Varying a minibinder against UPF0102 protein BCF55_1764

The target is UPF0102 protein BCF55_1764, from Aquificaceae: MRRGSEYEEIAARYLENLGYLILAKNYHCGSGEIDIVALEGKELVFVEVKGGRDTEFGHPAERFNAKKLTRMLSCVFRFMEERSLDMPFRIDLLVVLEGRIEHYKNLGYY

The starting design is a minibinder of 63 residues: MKVFIFFKNKNGYFFALPLGKESKKVKKEAKKVQKKIKKASNLSALKLFLKFLKKNGDELFKR

Here is the predicted structure of the unmutated complex.
């Protein structure tokens, strides 16, 4: 049973249908990982995907502690540096629910 | 009392981190880093922000 990869596949298809170009899936850096890396126009989009029961508590984007942010941004930096990409970027959250997707753009803005 | 620091570069929004009670030292460093970030490229700004987070993480995570 591949629940994580199933949600990521659904999210990637959703983004492709919106016109995003998928650049990577399951990108790992030593300190963490990024589920999807995509391009929307001239902006890199680093996507965290959540699905199933882990989305049933409060608002998923309500809290983003500094430790998790540091790990994710380290992976973002690694991805961009390795590819000599120096361009605008953002972090999005896609919450995969039954029958729909909730797309939260610019995660970490408060 | 909580204080939020917004880091923005010239290309748009950067991430903001909620700060609770910070020391004067951390507050001075945050202001210096924010000024550098405003002038930096996206990659350089990210590097500066990460350095700040790693240096001050223990104080930021006191809760």
């Amino acid at each position: 049973m591949r629940r994580g990869s199933e949600y990521e596949e659904i999210a990637a298809r959703y983004l492709e249908n919106l016109g995003y170009l998928i650049l990577a899936k399951n990108y790992h850096c030593g300190s963490g990982e990024i589920d999807i890396v995509a391009l929307e126009g001239k902006e890199l989009v680093f996507v965290e995907v959540k699905g199933g029961r882990d989305t049933e508590f409060g608002h998923p984007a309500e809290r983003f502690n500094a430790k998790k942010l540091t790990r994710m941004l380290s992976c973002v930096f690694r991805f961009m540096e390795e590819r000599s990409l120096d361009m605008p970027f953002r972090i999005d959250l896609l919450v995969v629910l039954e029958g729909r997707i909730e797309h939260y753009k610019n995660l970490g803005y408060y | 009392m909580k204080v939020f620091i917004f880091f923005k570069n010239k290309n748009g929004y950067f991430f903001a981190l909620p700060l609770g009670k910070e020391s004067k030292k951390v507050k001075k460093e945050a202001k210096k880093v924010q000024k550098k970030i405003k002038k930096a490229s996206n990659l350089s700004a990210l590097k500066l922000f990460l350095k700040f987070l790693k240096k001050n993480g223990d104080e930021l995570f006191k809760r």

The site spans a target helix bearing A66, T70, L73, V76 and F77, a stretch from D86 to F89, and a tail ending in Y109 and Y110. The binder meets it mainly with its second helix and second strand. Every structure and outcome we look at is computed, and none is measured.

Our first mutant is F4->W + L17->F + L50->K. In the starting binder, F4 rests on target Y110, L17 on target A66, and L50 on target T70, L73, S74 and F77. Predicted affinity falls steeply, and no reliable complex emerges. Burying a charged lysine against a largely oily surface is a plausible cause, though the two bulkier rings may contribute.

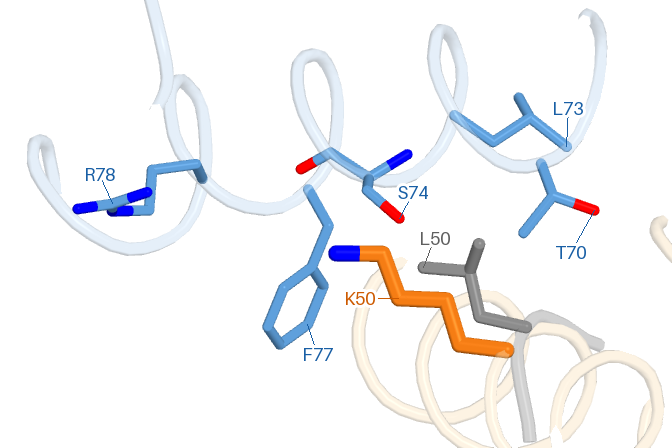
L50->K laid onto the earlier pose near target T70, L73, S74 and F77, with the old side chain gray, the new one orange and target residues blue. Each close-up shows one of several predicted models, with close polar atoms joined by dashes; the description keeps to bonds found in a majority of the models.

Again from the start, we try F15->M + A16->L + L53->I. Binder F15 touches target L69, L73, I91, L107 and G108, A16 shares a backbone hydrogen bond with that glycine, and L53 lies against target L69 and T70. This mutant comes out ahead in the prediction and becomes the best design so far. The binder shifts, placing M15 on target Y109, L16 on target Y110 and I53 on target T70. Nonpolar packing against the tail's tyrosines may explain the gain.

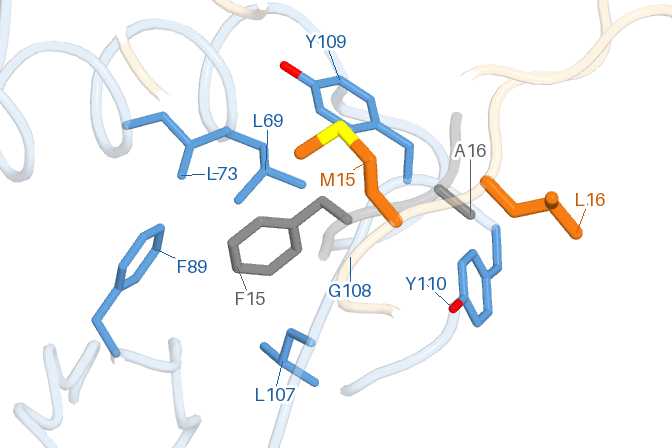
F15->M + A16->L, with target L73, F89 and the tail from L107 to Y110.

On that design we make L17->I + L46->I. Binder L17 now contacts target Y109, while L46, in the second helix, sits among target L73, V76, F77 and F89. Predicted affinity drops sharply, leaving no trustworthy pose. Isoleucine is as oily as leucine but branches nearer the backbone, so shape probably matters at one or both positions.

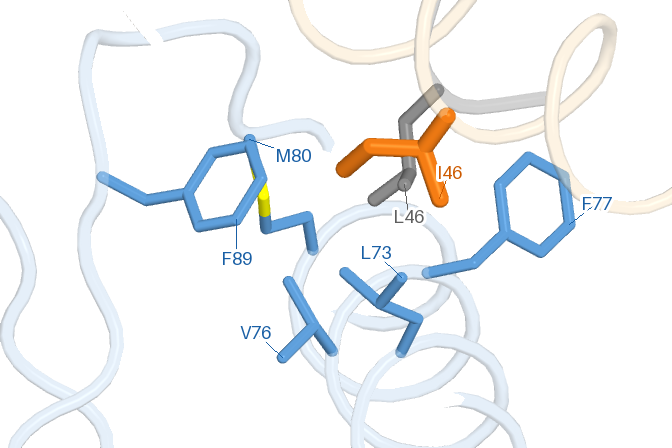
L46->I among target L73, V76, F77, M80 and F89.

Next comes L16->W + L46->A + F49->L + K54->P. Binder L16 touches target Y110, L46 occupies that same hydrophobic patch, F49 meets target L73 and Y109, and K54 grazes target S74. The set is predicted to be very harmful, and the binder's placement becomes uncertain. Alanine could leave a cavity, and proline could disrupt the helix.

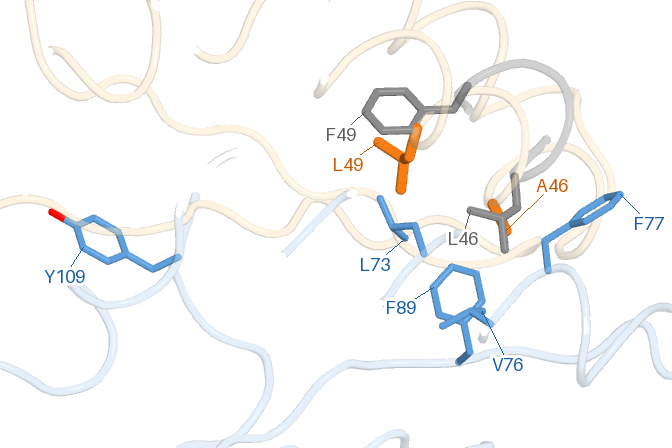
L46->A + F49->L, with target L73, V76, F77, F89 and Y109.

With S41->E + L43->I we move to the beginning of the binder's second helix. Both old residues hydrogen-bond to target D86, L43 through the backbone, and the leucine also lies against target F77 and M80. The mutant comes out far behind in the prediction, without a dependable complex. Glutamate may repel the aspartate, and isoleucine may fit less well.

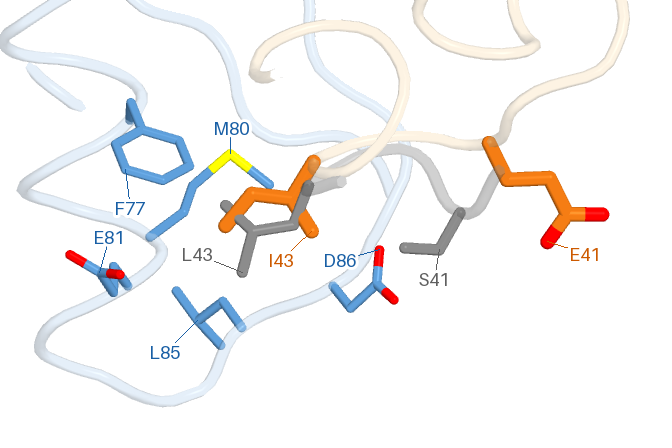
S41->E + L43->I near target F77, M80 and D86.

Now consider L16->I + F49->L + I53->F. Binder L16 contacts target Y110, F49 target L73 and Y109, and I53 target T70. Predicted affinity falls a long way, and there is no credible pose to inspect. All three side chains remain hydrophobic, which suggests that oiliness cannot make up for the wrong shape.

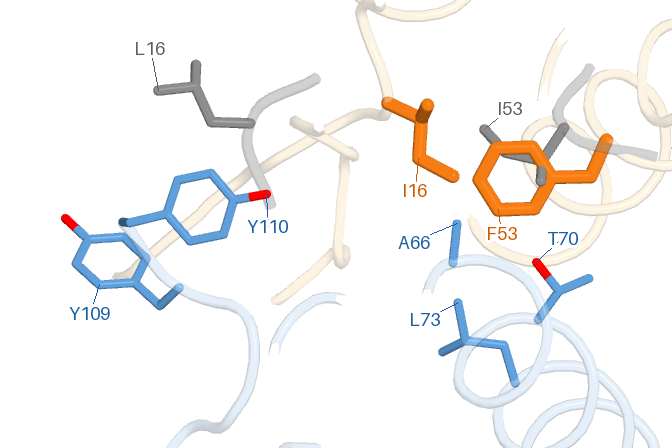
L16->I + I53->F, with target T70, L73, Y109 and Y110.

Another mutant combines F7->Y + L16->H + L46->G + R63->I. Binder F7 touches target F89, L16 target Y110, and L46 the patch around target V76, while the binder's R63 has no lasting partner. The combination is predicted to be strongly harmful, with no clear docking position. Glycine removes the side chain at 46 and tends to loosen helices, making it a reasonable suspect.

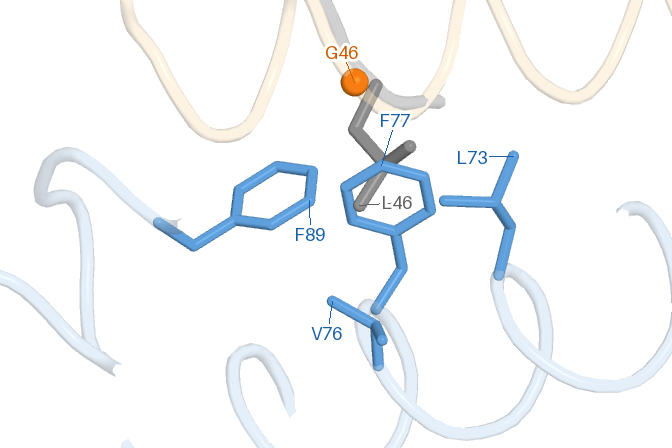
L46->G facing target L73, V76, F77 and F89.

Then we have K10->A + M15->F. Binder K10 sits in a loop without a regular target contact, and M15 leans on target Y109. Predicted affinity is essentially unchanged, and the pair is not kept. Neither new residue holds a contact. Elsewhere, binder N9 gains a hydrogen bond to target E43 and binder F14 leaves target F89, so gains and losses may cancel.

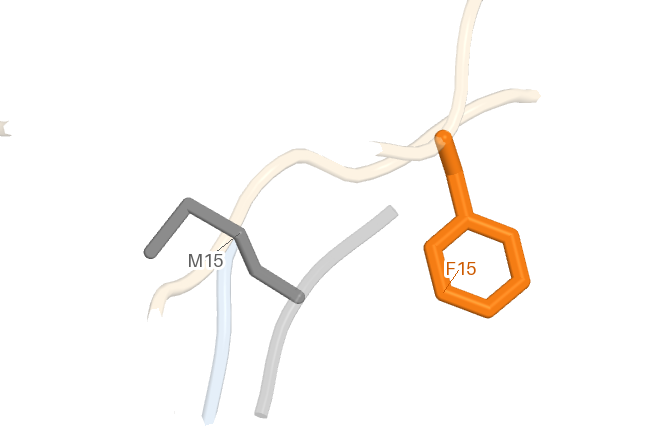
M15->F, with the old binder laid onto the new pose and no target residue near enough to draw.

N11->S + Y13->F alters the loop between the binder's first two strands. N11 has no consistent partner, and Y13 only brushes target N106. Predicted affinity rises greatly, making this the best design so far. The pose moves: F13 settles on target F89, S11 skims target P88, and binder N42 gains a hydrogen bond to the backbone of target M87. Losing the hydroxyl may let ring 13 enter a nonpolar spot, although we cannot separate the two substitutions.

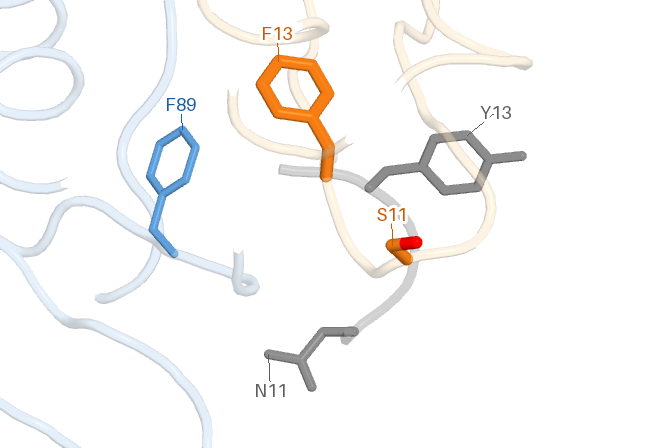
N11->S + Y13->F near target F89, with the old binder laid onto the new pose.

Carrying that loop forward, we try F14->K + L16->R + R63->Q. Binder F14 and R63 make no persistent contact here, and L16 just reaches target Y109. The mutant comes out behind in the prediction. R16 lies against that tyrosine, K14 and Q63 find no partner, and binder K54 loses a hydrogen bond to target S74. That loss may matter, but packing is gained elsewhere, so the contacts give no clear explanation.

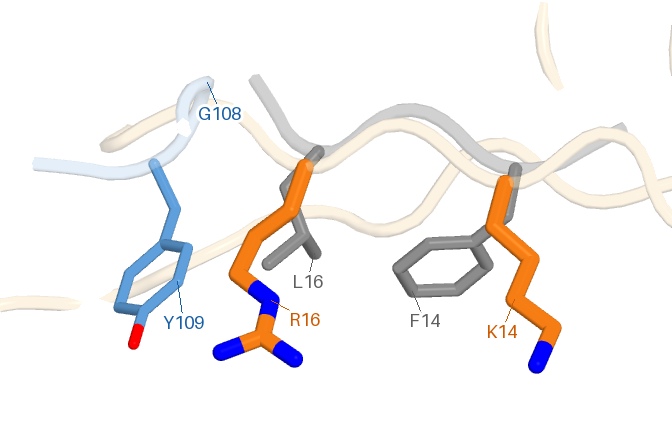
F14->K + L16->R beside target G108 and Y109.

From the same parent comes F6->I + L16->R + N42->T + K47->R. Binder F6 has no stable target contact, L16 grazes target Y109, N42 hydrogen-bonds to target D86 and M87, and K47 rests on target F77. The set is predicted to be helpful, and all four enter the best design so far. R47 stays on target F77 and adds a salt bridge to target E81. T42 keeps the backbone bond to target D86 and touches target M87 and F89. R16 meets target Y109, though near the like charge of target R63. Since R16 also appears in the previous mutant, the helix substitutions are the more tempting explanation, but neither is tested alone.

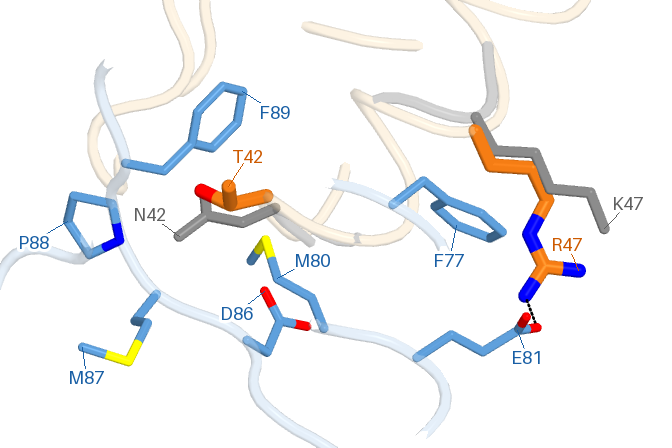
N42->T + K47->R, with target F77, E81, D86, M87 and F89.

To this design we apply L17->Q + I53->L. Both old side chains now press on target Y110. Predicted affinity falls heavily. The binder repositions, Q17 holds no contact, L53 meets target T70 and Y109, and binder M15 and R16 lose packing. Polar glutamine may release the strand from the target's tail, though the altered branching at 53 could also move it.

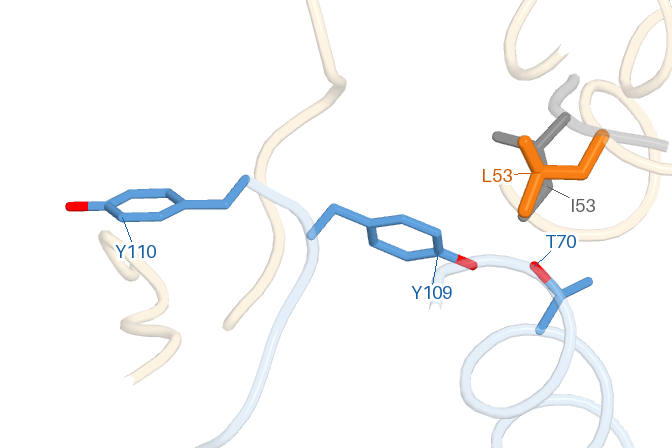
I53->L beside target T70, Y109 and Y110.

Take F14->A + L43->G + F61->M next. Binder F14 touches target Y109, L43 spans target F77, M80, E81 and D86, and F61 meets target A66 and Y110. This mutant lands far behind in the prediction, with no convincing arrangement of the pair. Trimming three hydrophobic side chains probably removes too much packing.

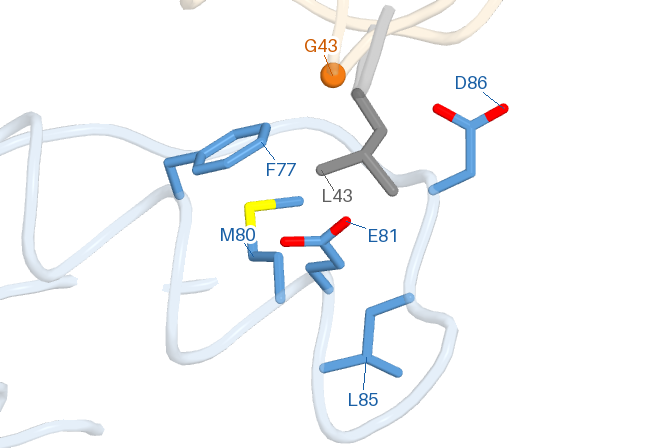
L43->G near target F77, M80, E81 and D86.

In L17->E + R47->E + L50->M, the old L17 contacts target Y110, R47 target F77 and E81, and L50 target L73, S74 and F77. The substitutions are predicted to be severely harmful, and the pose is unresolved. Reversing the charge at 47 would turn a salt bridge into repulsion, while glutamate at 17 would put charge in a packing position. Either could contribute.

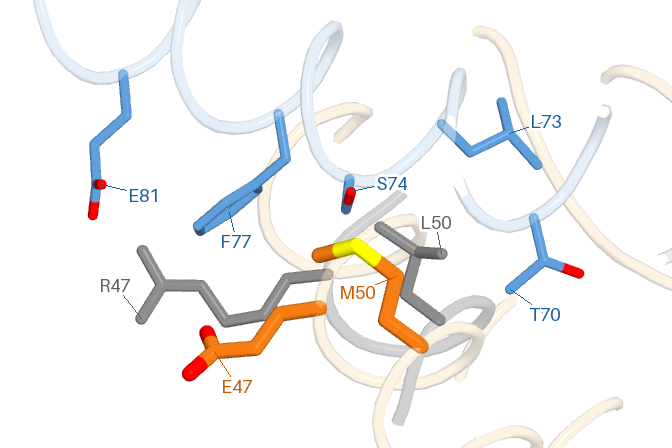
R47->E + L50->M, with target L73, S74, F77 and E81.

We turn to T42->H + L46->W. Binder T42 engages target D86, M87 and F89, and L46 nestles among target L73, V76, F77 and F89. Predicted affinity plunges, and the binder cannot be placed with confidence. Both replacements are larger, so crowding is a likely reason.

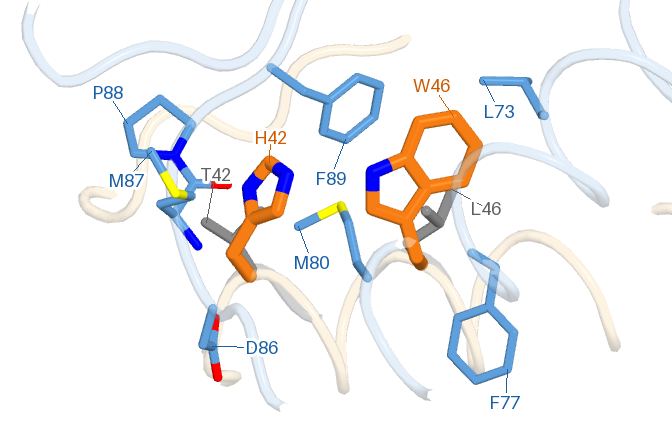
T42->H + L46->W laid onto the earlier pose, with target L73, F77, D86, M87 and F89.

Our next mutant is F13->K + R16->L + F61->Y. Binder F13 sits on target F89, R16 on target Y109 near target R63, and F61 on target A66 and Y110. In the prediction it trails by a wide margin. K13 and L16 lack steady partners, while Y61 touches target A66 and K67 and hydrogen-bonds to target T70. Earlier designs accommodate L16, so losing the ring at 13 may matter more, even though binder F14 moves onto target F89.

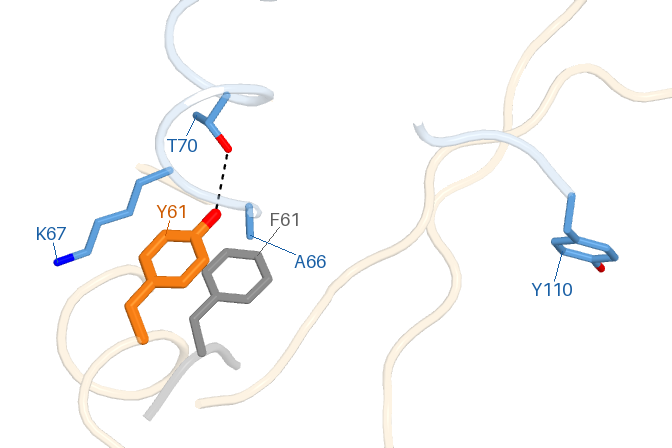
F61->Y, with target A66, K67, T70 and Y110.

Now look at M15->V + R16->Y + K54->E. Binder M15 touches target L73 and Y109, R16 shares that tyrosine, and K54 rests on target T70 while hydrogen-bonding to target S74. Predicted affinity falls. V15 retains only target Y109, Y16 scarcely reaches it, and E54 has no regular partner. Lost contacts with the target helix may outweigh any relief from removing a positive charge near target R63.

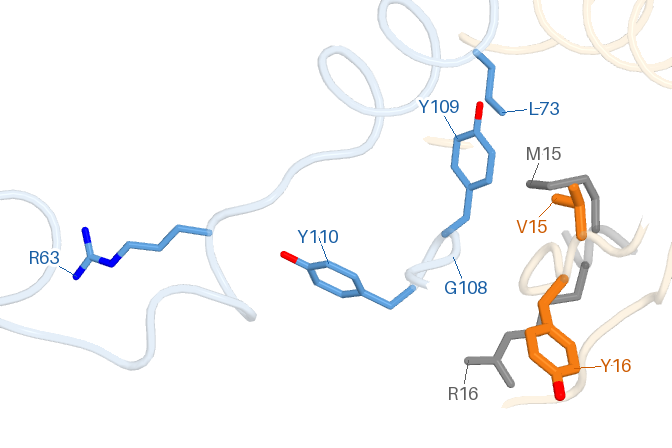
M15->V + R16->Y, with target R63, L73, Y109 and Y110.

The best design overall is therefore the one produced by F6->I + L16->R + N42->T + K47->R, which also inherits N11->S + Y13->F + F15->M + L53->I. Its predicted affinity is far above that of the start, and its interface is modelled with confidence. Its sequence is: MKVFIIFKNKSGFFMRLPLGKESKKVKKEAKKVQKKIKKASTLSALRLFLKFIKKNGDELFKR

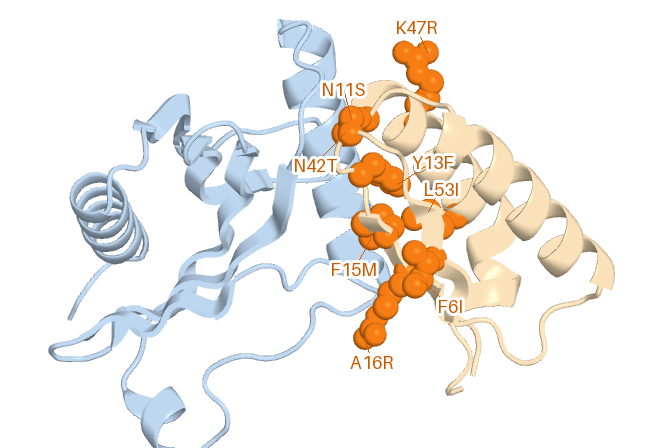
The whole final complex, with the target pale blue, the binder pale orange and side chains that differ from the start as orange spheres.

So what does this target want? The predictions favor a binder helix with leucines at 43, 46 and 50, covering target L73, V76, F77, M80 and F89. Around them they favor small polar residues at 41 and 42 beside target D86, arginine at 47 opposite target E81, and lysine at 54 near target S74. They also favor phenylalanine at 13 against target F89, with nonpolar side chains at binder 14, 15, 17, 49, 53 and 61 gathered around target Y109 and Y110.

The predictions disfavor mutants that shrink, enlarge or rebranch binder L46, place acids opposite target E81 or D86, put polar or charged residues at binder 13, 17 or 50, or bring glycine or proline into the contacting helix. Because every mutant changes several residues, each of these preferences remains an inference from combinations.